Substitutions in a minibinder against an ACT domain-containing protein

The target is an ACT domain-containing protein from Bacteroidales.

Target sequence: MRLEVAGAQITDAIVDVLDTLQNQPDIAKTYTRTIDEVTRLVILDLSTVDEQADAEVINRLRALQMIRRDIVTLSSPPDVDLPANDVPAASL

Starting binder sequence: SRSYPAEVILDVIENLLEQAESGQMSREELEEYLDAFEKALEARGDKYLTEEEKEEIREKIEEVRRR

All structures and binding effects described here are predicted by computation, and none has been measured.

The first trial makes Leu16→Phe in helix 1 of the starting binder, which serves as the baseline. The leucine only grazes target Gln65. The substitution is expected to reduce affinity and is not kept. The variant has no reliable binding pose, so the cause is uncertain, though a rigid ring may be hard to accommodate here.

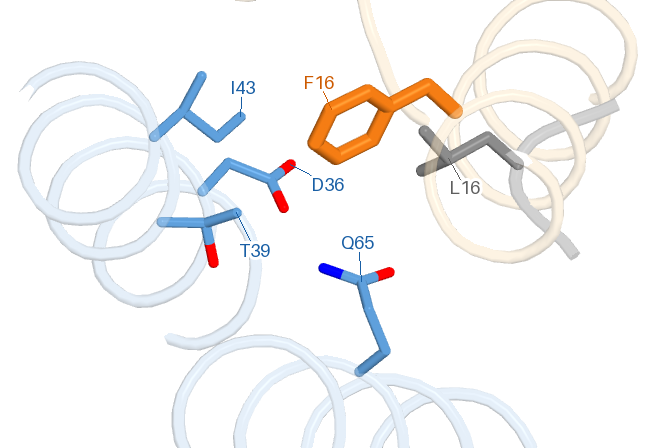
Leu16→Phe with target Asp36, Thr39, Ile43 and Gln65; in the close-ups the old side chain is gray, the new one orange and the target's residues blue. Here and below, any dashes link polar atoms that lie close in one sampled model; the discussion ignores those that don't recur across predictions.

The second trial, Ala36→Glu, replaces an alanine in binder helix 2 that rests against target Ile43. Affinity is expected to fall, so the alanine stays. The complex cannot be modelled with confidence, perhaps because a carboxylate is costly to bury against a hydrocarbon side chain.

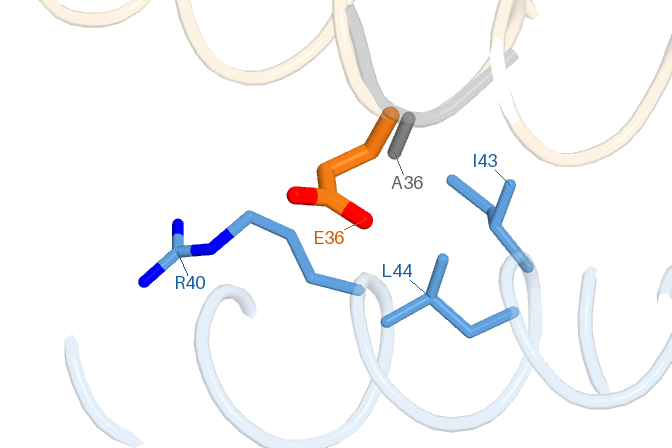
Ala36→Glu with target Arg40, Ile43 and Leu44.

In the third trial, Gln19→Met removes a helix 1 amide that hydrogen-bonds to target Arg68. Expected affinity is about the same, and the baseline stands. Methionine merely brushes target Gln65 and Arg68, while binder Glu29 gains a salt bridge to Arg68 that may offset the lost bond.

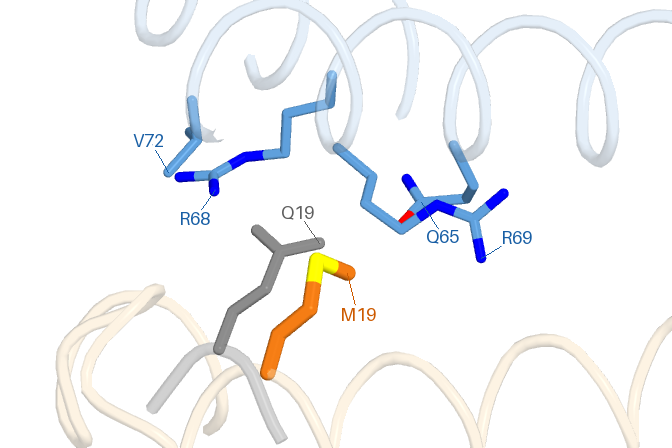
Gln19→Met with target Gln65, Arg68, Arg69 and Val72.

The fourth trial makes Val8→Phe, at a helix 1 position lying against target Ile58 and Arg62. No clear change in affinity is expected, and valine is retained. The ring meets target Leu61 and Arg62, and the binder shifts. Its Tyr4 and Pro5 leave target Ile58 as its Leu16 reaches target Arg40 and Ile43, so the extra bulk seems only to exchange contacts.

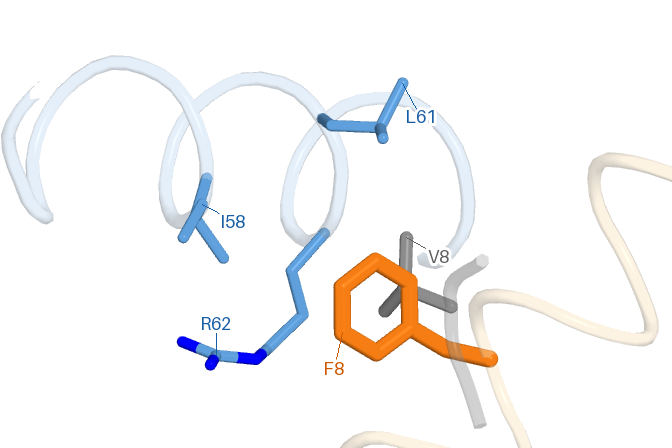
Val8→Phe with target Ile58, Leu61 and Arg62.

The fifth trial combines Gln19→Lys + Met25→Phe + Arg44→Leu. Binder Gln19 hydrogen-bonds to target Arg68, which the loop residue Met25 lightly touches. Binder Arg44, in helix 2, lies along target Ser47 and Thr48 and forms a salt bridge with Asp54. The set is expected to reduce affinity greatly and is discarded. No dependable pose emerges. Placing lysine beside an arginine and removing the salt bridge are both plausible costs, but their effects cannot be separated.

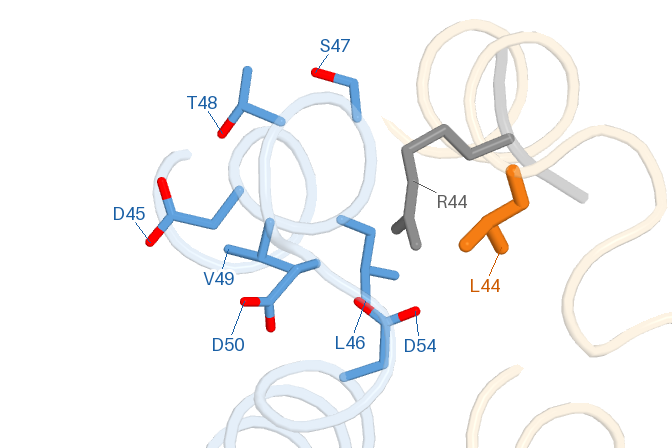
Arg44→Leu with the target stretch from Asp45 to Asp50, and Asp54.

The sixth trial is Asn15→Val + Ala36→Met + Arg44→Lys. In the baseline, these binder residues respectively hydrogen-bond to target Arg69, touch Ile43 and pair with Asp54. A large loss of affinity is expected, and none of the substitutions is kept. The binder's placement becomes uncertain. Valine cannot supply the side-chain hydrogen bond and suits helices poorly, and lysine has less reach than arginine, but no individual cause is established.

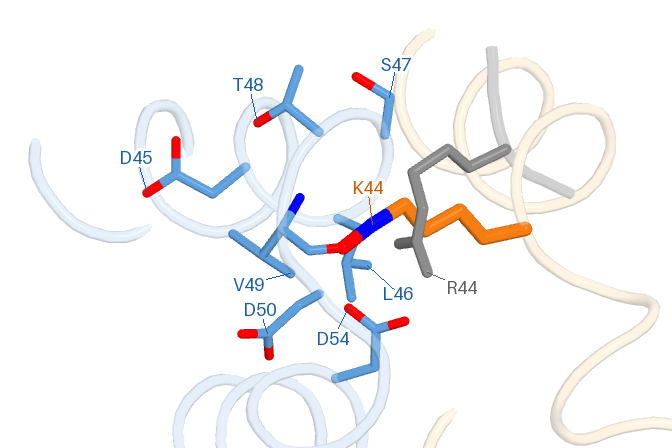
Arg44→Lys with the target stretch from Asp45 to Asp50, and Asp54.

The seventh trial, Leu16→Gln, returns to the binder leucine at the edge of target Gln65. It is expected to reduce affinity, leaving the baseline in place. As with phenylalanine, no reliable pose results. The leucine's slight target contact does not explain this sensitivity; its aliphatic shape may help hold the binder's own helices together.

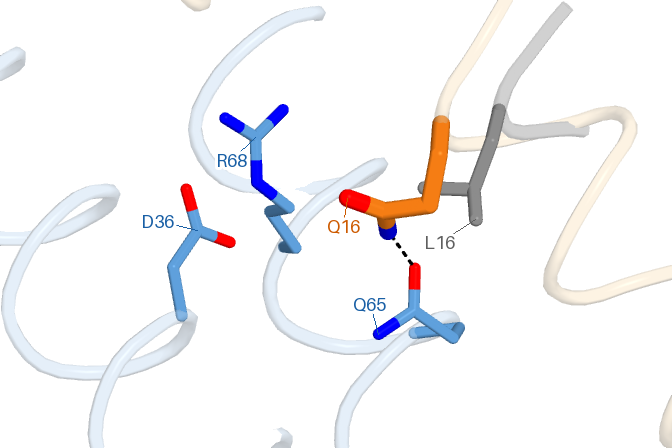
Leu16→Gln with target Asp36, Gln65 and Arg68.

In the eighth trial, Tyr4→Phe removes the hydroxyl from a helix 1 residue that contacts target Ile58 and hydrogen-bonds to Asn59. Affinity is expected to hold steady, and tyrosine remains. The binder moves, bringing the ring against target Arg62 and binder Val12 and Leu16 onto target Ile43, while binder Gln19 loses its bond to target Arg68. These gains and losses appear to balance.

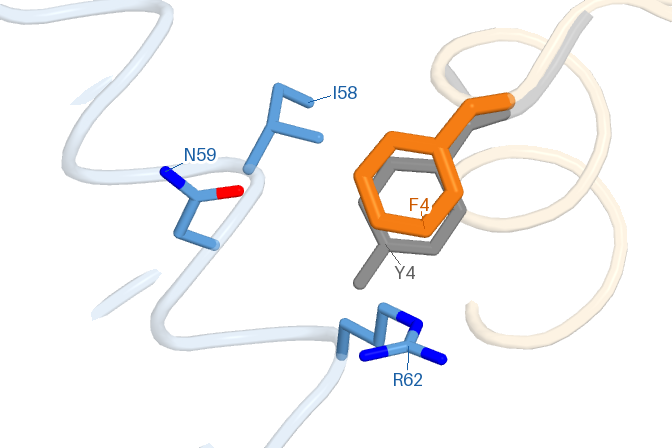
Tyr4→Phe with target Ile58, Asn59 and Arg62.

The ninth trial makes Gln24→Glu in the binder loop, where glutamine leans on target Val72. This is expected to leave affinity essentially unchanged and is not adopted. Glutamate keeps the same contact, which probably depends on the shape the two residues share more than on charge.

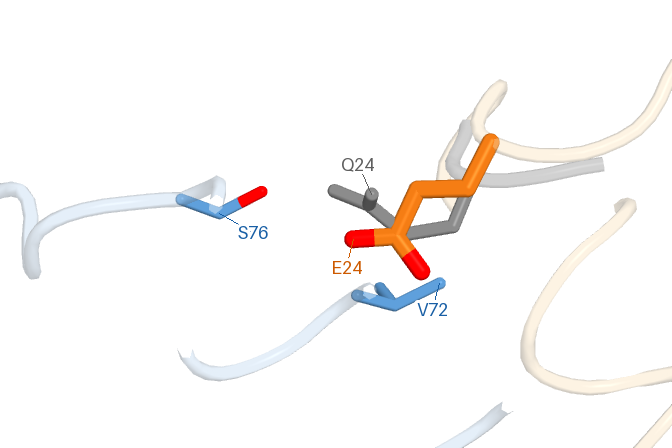
Gln24→Glu with target Val72 and Ser76.

The tenth trial, Phe37→Met, replaces a helix 2 ring that spans target Ile43 and Leu61. Little difference in affinity is expected, so phenylalanine stays. Methionine holds only Ile43, but the pose shifts and binder Val12 and Leu16 join it there, possibly making up for the smaller side chain.

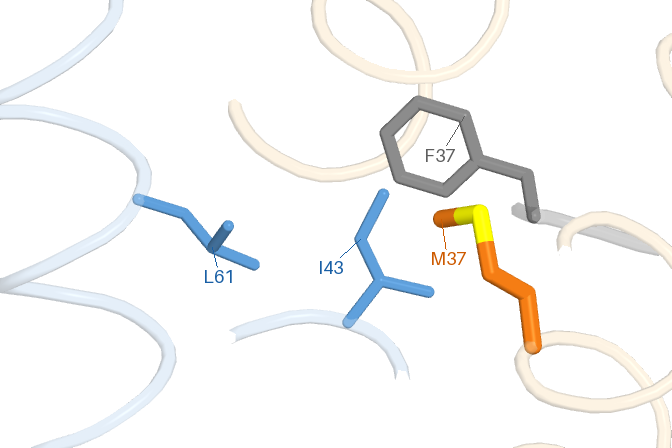
Phe37→Met with target Ile43 and Leu61.

The eleventh trial joins Val8→Phe + Arg44→Gln + Lys47→Met. The valine contacts target Ile58 and Arg62, the arginine pairs with target Asp54, and the lysine skims target Glu51. Expected affinity remains near that of the baseline, which is retained. In a shifted pose, binder Phe8 meets target Arg62 and Gln65, while binder Gln44 and Met47 make only glancing contacts. The Asp54 salt bridge is thus dispensable in this combination, perhaps because binder Asp11 and Asn15 now engage target Gln65.

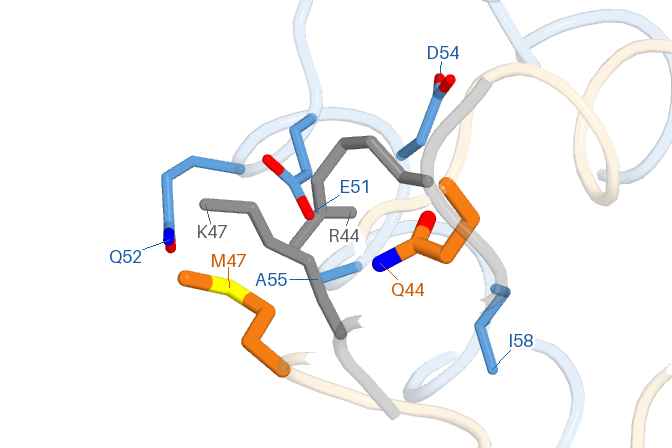
Arg44→Gln + Lys47→Met with target Glu51, Gln52, Asp54, Ala55 and Ile58.

The twelfth trial makes Ala40→Lys, where the helix 2 alanine sits against target Ile43 and Leu46. No appreciable effect on affinity is expected, and the substitution is set aside. Lysine forms a salt bridge with target Asp54 and hydrogen-bonds to the backbone of Leu46 and Val49. However, the binder shifts, separating its Pro5 from target Ile58 and its Gln19 from target Arg68, which may cancel the benefit.

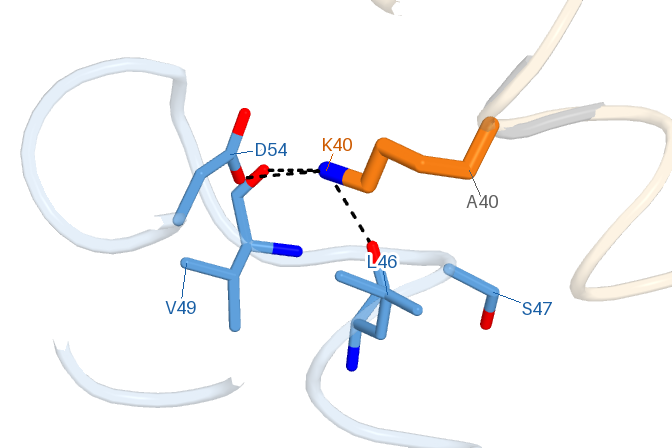
Ala40→Lys with target Leu46, Ser47, Val49 and Asp54.

The thirteenth trial is Asn15→Asp + Ala36→Leu + Lys47→His. The asparagine hydrogen-bonds to target Arg69, the alanine touches target Ile43, and the lysine makes faint contact with target Glu51. Together the substitutions are expected to enhance affinity greatly, and this variant becomes the baseline. Binder Asp15 forms a salt bridge with target Arg69 and a hydrogen bond with Gln65. Binder Leu36 covers target Arg40, Ile43 and Leu44, while His47 stays peripheral. Binder Asp11 and Ala40 also gain backbone hydrogen bonds, with target Gln65 and Ser47 respectively. Complementary charge and fuller hydrophobic packing are likely contributors, although no substitution is tested alone.

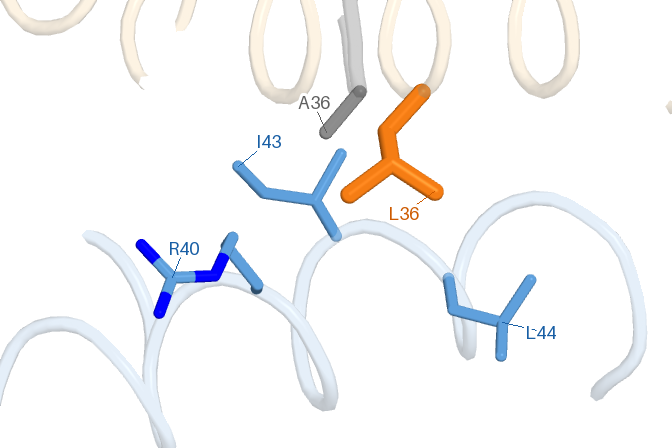
Ala36→Leu with target Arg40, Ile43 and Leu44.

The fourteenth trial applies Pro5→Tyr + Asp11→His + Ala40→Glu to this baseline. Binder Pro5 contacts target Ile58, binder Asp11 pairs with target Arg62 and has the backbone bond to Gln65, and binder Ala40 adjoins target Leu46 and Ser47. Affinity is expected to drop sharply, so the set is rejected. No trustworthy pose is obtained. Histidine gives up the negative charge facing Arg62, and glutamate may be repelled by target Asp54, which lysine reached from this position, but neither explanation is isolated.

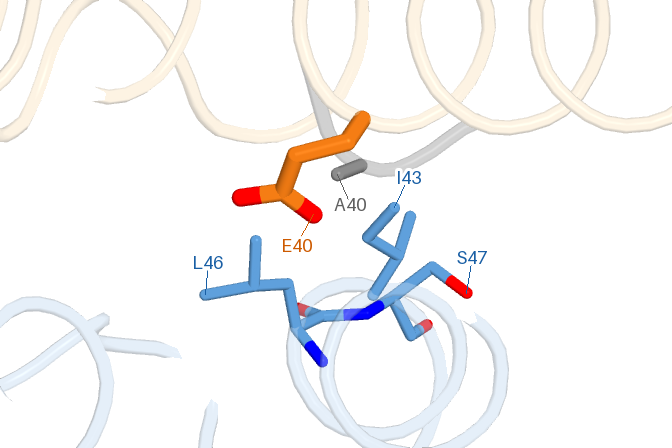
Ala40→Glu with target Ile43, Leu46 and Ser47.

In the fifteenth trial, Gln19→Trp replaces the glutamine that lies against target Arg68 and hydrogen-bonds to it. The substitution is expected to enhance affinity and is carried into the baseline. Tryptophan spreads across target Arg68, Arg69 and Val72, and binder Gln24 gains a backbone hydrogen bond with Arg68 and contact with Val72. A broad aromatic face probably suits these arginines and the neighbouring valine, covering surface that the slimmer methionine did not in the earlier baseline.

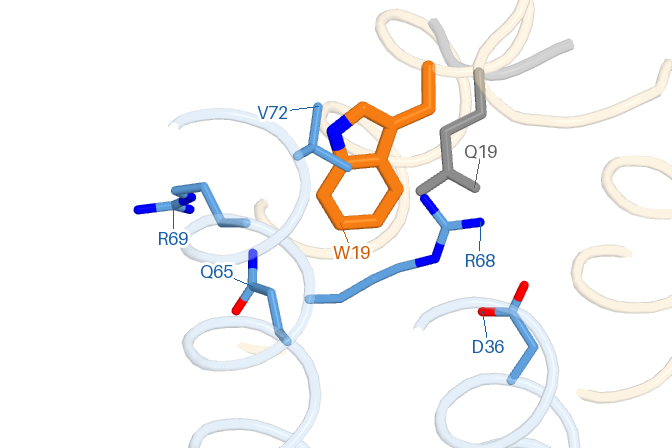
Gln19→Trp with target Asp36, Gln65, Arg68, Arg69 and Val72.

The sixteenth trial combines Met25→Ile + Tyr33→Phe + Tyr48→Phe. Binder Met25 grazes target Asp36 and Arg68. Binder Tyr33 hydrogen-bonds to target Asp36 and lies over Thr39, Arg40 and Ile43, and binder Tyr48 touches target Leu46. Affinity is expected to stay much the same, and the baseline is unchanged. Binder Phe33 keeps the packing without the hydrogen bond, suggesting that the ring matters more than the hydroxyl. Binder Ile25 remains marginal, Phe48 moves to target Asp54, and Trp19 loses target Arg69 and Val72.

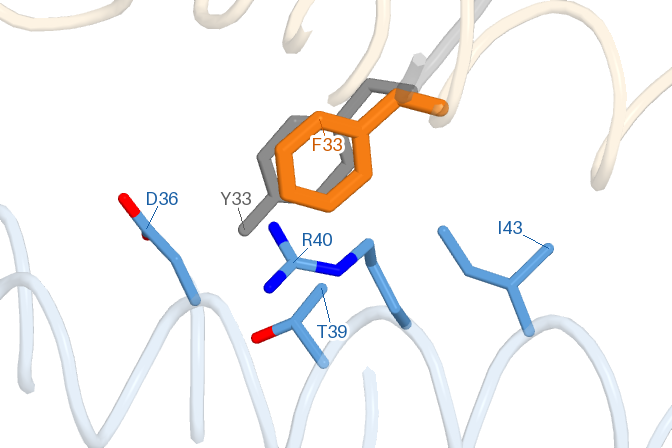
Tyr33→Phe with target Asp36, Thr39, Arg40 and Ile43.

The seventeenth trial is Asp11→Pro + Lys39→Glu + Tyr48→Arg. The aspartate pairs with target Arg62, the lysine brushes target Leu44 and Ser47, and the tyrosine rests on target Leu46. A steep reduction in affinity is expected, and the variant is dropped. Its pose cannot be assigned reliably. Proline both removes the salt bridge and is likely to distort helix 1, although the other substitutions may contribute.

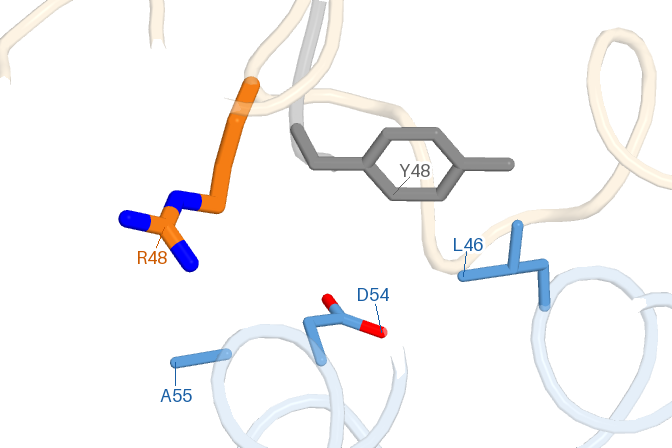
Tyr48→Arg with target Leu46, Asp54 and Ala55.

The eighteenth trial makes Met25→Ile alone, at the loop position bordering target Asp36 and Arg68. Expected affinity shows no clear change, so methionine stays. Isoleucine makes the same faint contacts. Binder Trp19 again loses target Arg69 and Val72, and binder Gln24 exchanges its backbone bond with target Arg68 for another hydrogen bond to that residue. The loop substitution therefore seems sufficient for this rearrangement, though the contacts do not explain why it costs so little.

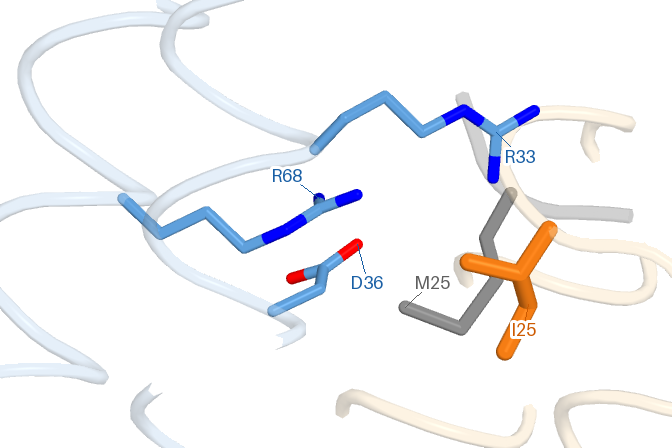
Met25→Ile with target Arg33, Asp36 and Arg68.

The best design overall carries Asn15→Asp + Gln19→Trp + Ala36→Leu + Lys47→His. Its interface is modelled with confidence, and it is expected to have much higher affinity than the starting binder.

Final binder sequence: SRSYPAEVILDVIEDLLEWAESGQMSREELEEYLDLFEKALEARGDHYLTEEEKEEIREKIEEVRRR

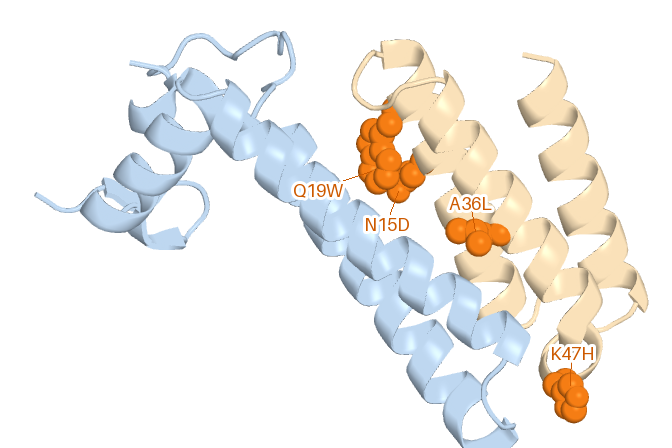
The final complex, with the target pale blue, the binder pale orange and the side chains that differ from the start as orange spheres.

The predictions favor a binder that covers the target's hydrophobic surface and complements the charges around it. Target Ile43, Leu46, Ile58 and Leu61 are met by nonpolar or aromatic side chains at binder positions 4, 5, 8, 12, 33, 36, 37 and 48, together with a small Ala40. Leucine at 36 and aspartate at 15 are favored as part of a set that includes His47. Aspartates at binder positions 11 and 15 pair with target Arg62 and Arg69, and a large aromatic residue at 19 suits target Arg68, Arg69 and Val72. Binder Arg44 complements target Asp54, although that salt bridge is not always required.

The predictions disfavor glutamate at binder position 36 and replacement of Leu16 by phenylalanine or glutamine. Less certainly, because the evidence comes from combined substitutions, they argue against proline or histidine at 11, valine at 15, lysine at 19 and glutamate at 40. Added contacts that displace the binder, as with Phe8 or Lys40, bring no expected gain in affinity.